Interviewer: How does a helix grip a sheet where charged side chains lie among greasy ones? That is the problem posed by this bacterial DUF5655 domain-containing protein.

The target sequence is MGNHVEIETFIDQWPESSNGCQAVFSRLYDFLKRLSGTRIEFHARPGITYSLRGVPQNDSHYPLFVMIDVIDDQPRWLSVCFYEQLVNDAEGRGDTVPGGLLGEDGLCFDVESEDEELIHYLMQLIAEACEAVGE

The starting minibinder, 66 residues long, is EEEEEEEIIELLMILLKMLMRFARGSGGDDPKGIIYSIKKAIRFLRAMLYKIDAEEEEEERRRRRR

The predicted pose of the binder on its target:
């Protein structure tokens, strides 16, 4: 599929940076590919924002279960967003963004480094959201 | 008119990204308010752009159903 090749090209062409966000984006993408009952969308506004989205394959109340955005290019950093209803942010690490998830309120996390604890936490939330969106 | 609004939002996002780079490079001191405030502004503008995208996707869906 063209979308899949586009994502891989985007990762391959990542600007040089010491913050490790290329690796994080790639790991989250690989994680999304392993989730069942879902598909992946990539929405790009070159020079502005790049949005990787985990989407339920069947009709759902929610149009997506996770949005992973690349916000800037110097350096690139990530914003990972969920609908609050799909996840339990038990550690209170996210920020609520009014209207920040396709017109609805979102719960968003910034990733600016290869922070293993945060990445593990986010992967747990992604899995929770994926299960919840399927109900 | 939506095209003009969209262009303005994109320009503001570019400006805020430049401002954030300046704030990070101008001193070792981040008073917690400046970088955080810029990130919040960027998230707000991103939400506006994505709302426009969602409206366009809904229109495209309607057209496919004939």
């Amino acid at each position: 599929m063209g979308n899949h090749v586009e994502i891989e090209t985007f990762i391959d062409q990542w600007p040089e940076s010491s913050n490790g966000c290329q690796a994080v984006f790639s790991r989250l993408y690989d994680f999304l590919k392993r989730l069942s009952g879902t598909r992946i969308e990539f929405h790009a506004r070159p020079g502005i924002t790049y949005s990787l989205r985990g989407v339920p394959q069947n009709d759902s109340h929610y149009p997506l279960f996770v949005m992973i955005d690349v916000i800037d290019d110097q350096p690139r950093w990530l914003s990972v967003c969920f609908y609050e209803q799909l996840v339990n942010d038990a550690e209170g690490r996210g920020d609520t963004v009014p209207g920040g998830l396709l017109g609805e309120d979102g719960l968003c996390f910034d990733v600016e480094s290869e922070d293993e604890e945060l990445i593990h936490y986010l992967m747990q939330l992604i899995a929770e959201a994926c299960e919840a969106v399927g109900e | 008119e939506e095209e003009e609004e969209e262009e303005i939002i994109e320009l503001l996002m570019i400006l805020l990204k430049m401002l954030m780079r300046f704030a990070r490079g101008s001193g070792g001191d981040d008073p917690k308010g400046i970088i955080y405030s810029i990130k919040k502004a960027i998230r707000f503008l991103r939400a506006m752009l994505y709302k426009i995208d969602a409206e366009e996707e809904e229109e495209e869906r309607r057209r496919r159903r004939r």

Designer: It offers two helices and a mix of salt bridges and nonpolar contacts. All structures and binding outcomes here come from computer prediction, not measurement. Each design is compared with the parent, the best so far.

Interviewer: What does Glu57→Lys, on the binder's second helix, do to affinity?

Designer: It leaves predicted affinity alone. Either side chain only grazes target His43, so charge seems to matter little at this edge. The parent stays.

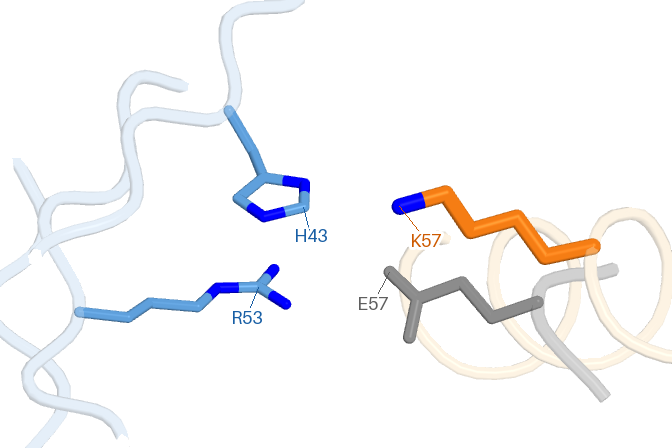
Glu57→Lys near target His43 and Arg53, with old side chains gray, new ones orange and target residues blue in all close-ups. Dashes in these pictures mark polar contacts in a single prediction; a bond that most other predictions lack is treated as absent in the text.

Interviewer: Does Lys39→Phe + Leu49→Phe, on the same helix, cost us anything?

Designer: Yes, predicted binding falls, and no reliable pose emerges. In the parent, Lys39 rests on target Trp77 and pairs with Asp110 and Glu112, while Leu49 leans on target Arg45. Phenylalanine cannot form those salt bridges, but either edit could be responsible.

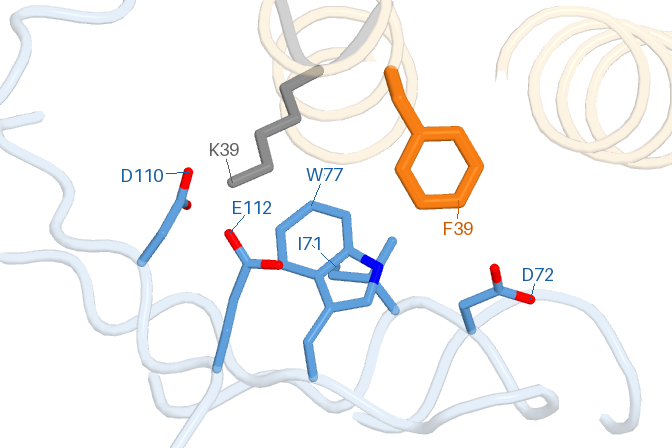
Lys39→Phe, laid onto the parent's pose, near target Trp77, Asp110 and Glu112.

Interviewer: Would dropping Arg46→Asn + Tyr50→Leu mean missing a better binder?

Designer: No, it is predicted to bind about the same. Asn46 hydrogen-bonds to target Asp69 where arginine made a salt bridge. Leu50 gives up tyrosine's hydrogen bonds to target Thr49 and Asp69, keeps Met67, and reaches Leu64, Leu101 and Leu102. Nonpolar gains may offset polar losses.

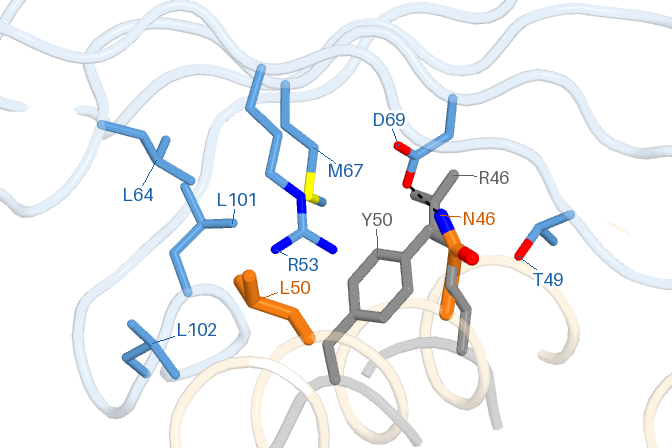
Arg46→Asn + Tyr50→Leu near target Met67, Asp69, Leu64, Leu101 and Leu102.

Interviewer: Is binding better or worse with Ile14→Lys + Ala47→Gln + Arg61→Tyr?

Designer: Neither, by prediction. Lys14, on the first helix, still meets target Ile48, and Gln47 still lies against target Gly100. Position 61 makes no lasting contact either way.

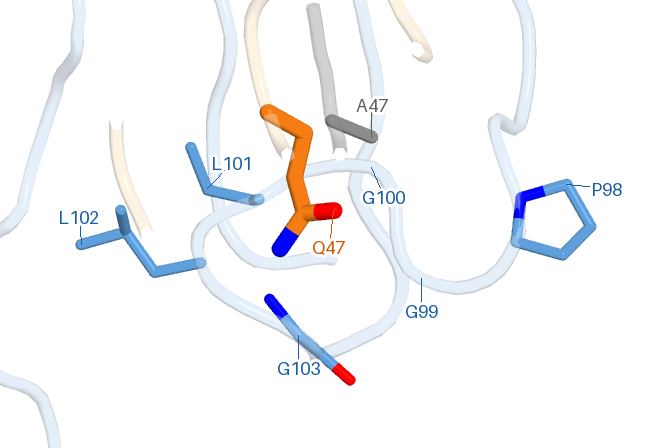
Ala47→Gln beside the target loop around Gly100.

Interviewer: What happens to affinity with Met13→Gln + Arg21→Ser + Glu57→Leu?

Designer: Predicted affinity drops, with no dependable pose. The parent's Met13 covers target Ile48, and its Arg21 pairs with target Asp72 and hydrogen-bonds to the Gln74 backbone. Glutamine is more polar and serine much shorter, so the first helix may lose its footing, though no edit is isolated.

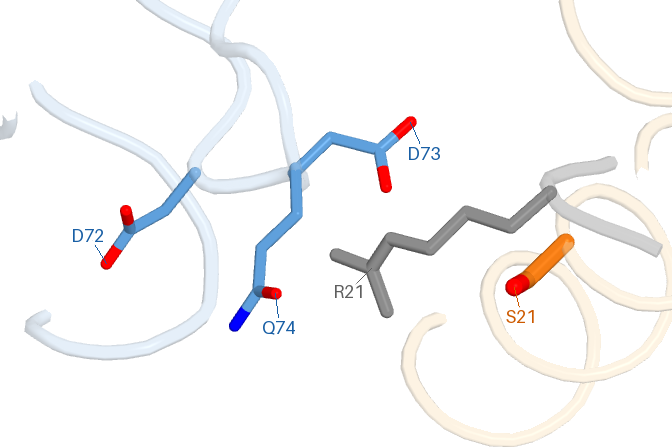
Arg21→Ser near target Asp72, Asp73 and Gln74.

Interviewer: Is there a price for Leu49→Tyr alone?

Designer: Yes, modelled binding weakens and the pose becomes uncertain. Leucine sits against target Arg45, and a ring may fit poorly there. That could also explain the design containing Phe49.

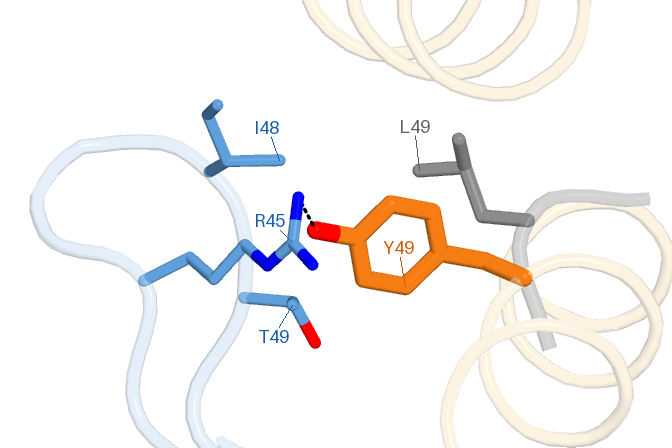
Leu49→Tyr near target Arg45, Ile48 and Thr49.

Interviewer: Would we miss a better binder by skipping Leu49→Arg?

Designer: No, predicted binding declines, again without a trustworthy pose. This would put a positive charge beside target Arg45. Taken with the aromatic variants, it suggests the spot suits a modest aliphatic side chain.

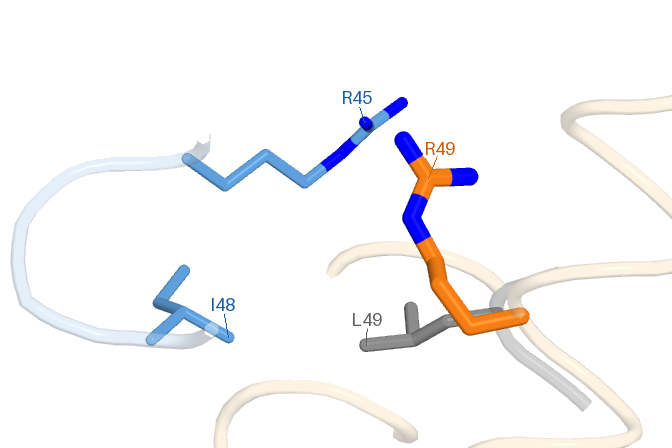
Leu49→Arg near target Arg45 and Ile48.

Interviewer: Which way does binding go with Lys17→Leu + Lys39→Gly?

Designer: Down, in the prediction, and the binder finds no convincing placement. The parent's Lys17 hydrogen-bonds to the backbone of target Ile48 and Ile71. Gly39 removes the salt bridges to target Asp110 and Glu112 and may loosen the helix. Both designs lacking Lys39 fare worse, but each carries another edit.

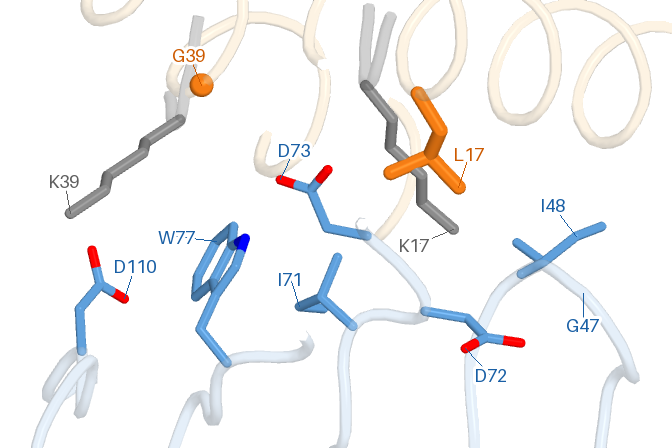
Lys17→Leu + Lys39→Gly near target Ile48, Ile71, Trp77 and Asp110.

Interviewer: What does Ile42→Glu + Arg43→Lys do to affinity?

Designer: Predicted affinity holds level. Glu42 settles against target Ile71, which isoleucine only brushed. Lys43 keeps target Val97 and Asp110 but loses Asp95, which binder Lys40 picks up. The starting design is still the parent.

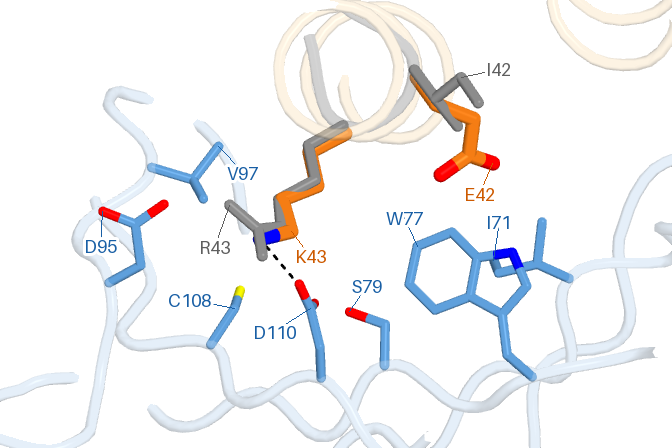
Ile42→Glu + Arg43→Lys near target Ile71, Asp95, Val97 and Asp110.

Interviewer: Do we lose anything with Arg21→Lys + Arg43→Phe + Tyr50→Leu?

Designer: No, it gains predicted binding and becomes the parent. Phe43 trades salt bridges for a nonpolar patch of target Cys81, Val97, Gly100, Leu101 and Cys108. Leu50 again reaches the target's leucines, while Lys21 loses arginine's hold on target Asp72 and Gln74. Burying the ring plausibly helps, but the three edits share the result.

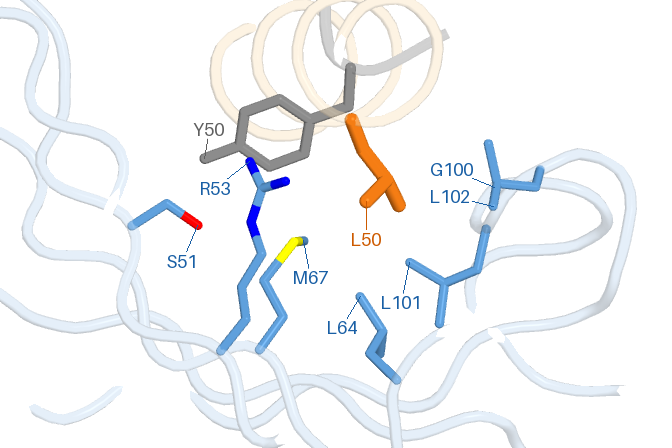
Tyr50→Leu near target Leu64, Met67, Leu101 and Leu102.

Interviewer: If we pass over Arg46→Gln, do we miss a better binder?

Designer: No, expected binding is about equal, so Arg46 stays. Glutamine loses the salt bridge but hydrogen-bonds to target Asp69 and Ser79. As with asparagine earlier, a neutral hydrogen-bond donor seems sufficient.

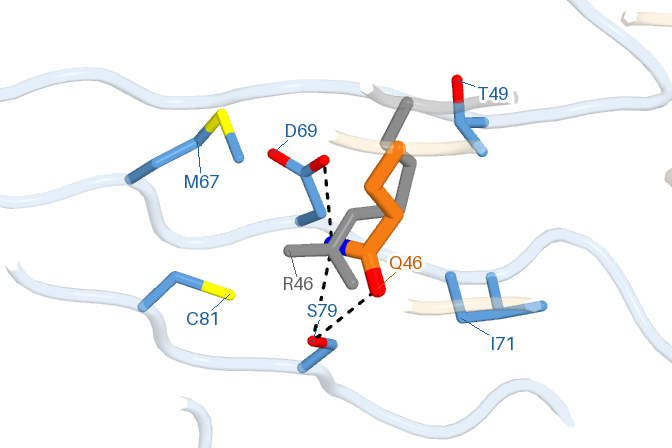
Arg46→Gln near target Asp69, Ile71 and Ser79.

Interviewer: Is binding worse or better with Ile14→Leu + Ala54→Leu?

Designer: Better, as modelled, and both edits carry forward. Leu14 reaches target Ile48, which Ile14 no longer touches steadily in the parent. Position 54 shifts from target Leu102 to Pro63. Closer nonpolar packing on either helix could account for it.

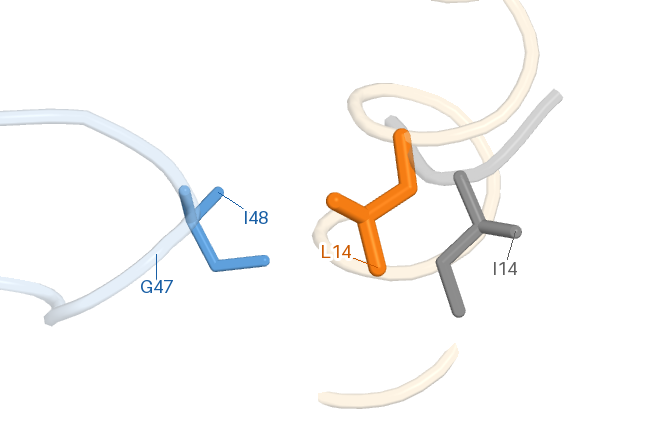
Ile14→Leu near target Gly47 and Ile48.

Interviewer: How does Lys17→Ile affect affinity?

Designer: It raises predicted affinity, giving a new parent. Lysine's hydrogen bonds to the target backbone at Gly47, Ile48 and Ile71 go, and isoleucine nestles against Ile48, Ile71 and Asp72. Binder Lys21 also gains a salt bridge to target Asp72 and a hydrogen bond to the Gln74 backbone. Nonpolar packing probably serves better than a partly buried charge. The earlier loss with Leu17 may therefore reflect its companion Gly39, or leucine's different shape.

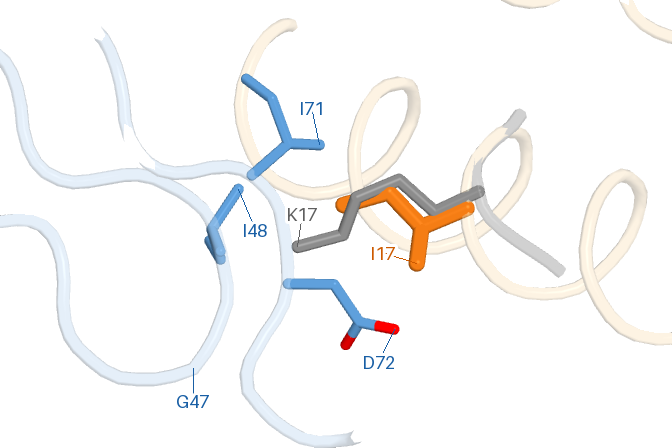
Lys17→Ile near target Gly47, Ile48, Ile71 and Asp72.

Interviewer: Does Ala47→Leu cost any binding?

Designer: Yes, the predicted loss is large, so alanine stays. It just skims target Gly100 and Leu102. Leucine presses on Gly100 and Leu101, while binder Phe43 loses Leu101 and Phe44 loses Gly100. Glutamine was tolerated here before Phe43 and Leu50 arrived, so I infer that branched bulk disrupts this newer packing.

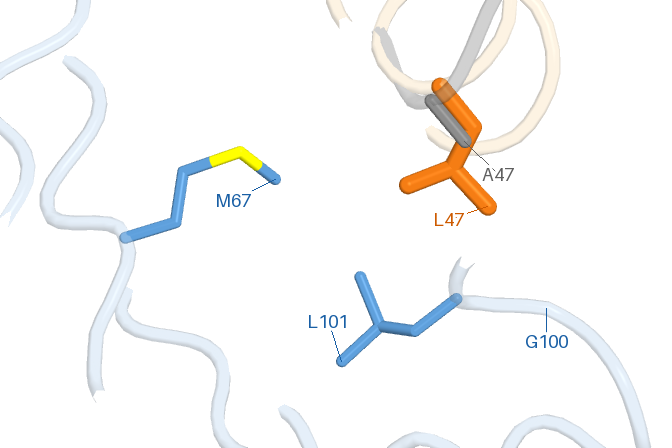
Ala47→Leu near target Met67, Gly100 and Leu101.

Interviewer: Would leaving out Met20→Leu forfeit a better binder?

Designer: No, computed binding is much the same, and Met20 remains. Both side chains lie against target Trp77, which seems content with either nonpolar partner.

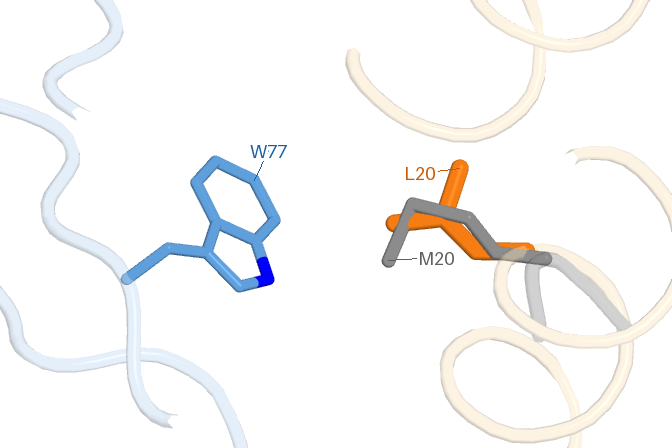
Met20→Leu beside target Trp77.

Interviewer: Does binding improve or worsen with Tyr36→His + Ala47→Leu?

Designer: It is predicted to be far worse. His36 scarcely reaches target Asp95, where tyrosine rested. Leu47 again meets target Gly100 and Leu101, and binder Phe43 again loses Leu101. Leu47 alone gives a large drop, so histidine's own effect is unclear.

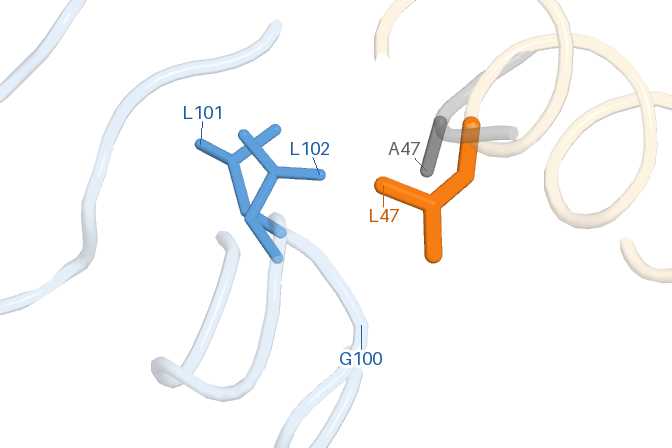
Ala47→Leu near target Gly100, Leu101 and Leu102.

Interviewer: Which design comes out best overall?

Designer: The one carrying Ile14→Leu + Lys17→Ile + Arg21→Lys + Arg43→Phe + Tyr50→Leu + Ala54→Leu. It is predicted to bind far better than the start, with a confidently modelled interface.

Its sequence is EEEEEEEIIELLMLLLIMLMKFARGSGGDDPKGIIYSIKKAIFFLRAMLLKIDLEEEEEERRRRRR

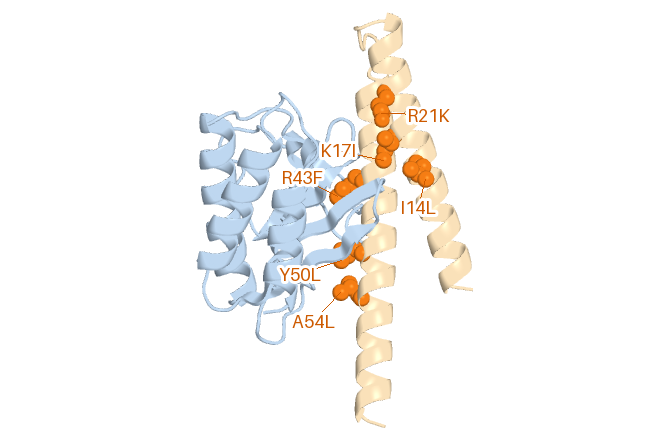
The final complex, with the target pale blue, the binder pale orange and side chains that differ from the start as orange spheres.

Interviewer: So what does this target want from a binder?

Designer: The predictions favor nonpolar packing framed by salt bridges. On the first helix, Met13, Leu14 and Ile17 cover target Ile48, with Ile17 extending to Ile71, and methionine or leucine at 20 meets Trp77. On the second, Phe43 covers the patch around target Val97 and Leu101, Leu50 meets Leu64 and Leu102, and Leu54 meets Pro63. Of these, only Ile17 has a gain shown in isolation.

Around them, the favored design sets binder Glu6, Glu10 and Asp53 against target Arg45, Lys21 against target Asp72, and Lys39 against target Asp110 and Glu112. Position 46 appears to need only a hydrogen-bond donor for target Asp69. The predictions argue against leucine at 47 beside Phe43, against rings or arginine in place of Leu49 and, less certainly, against giving up Lys39.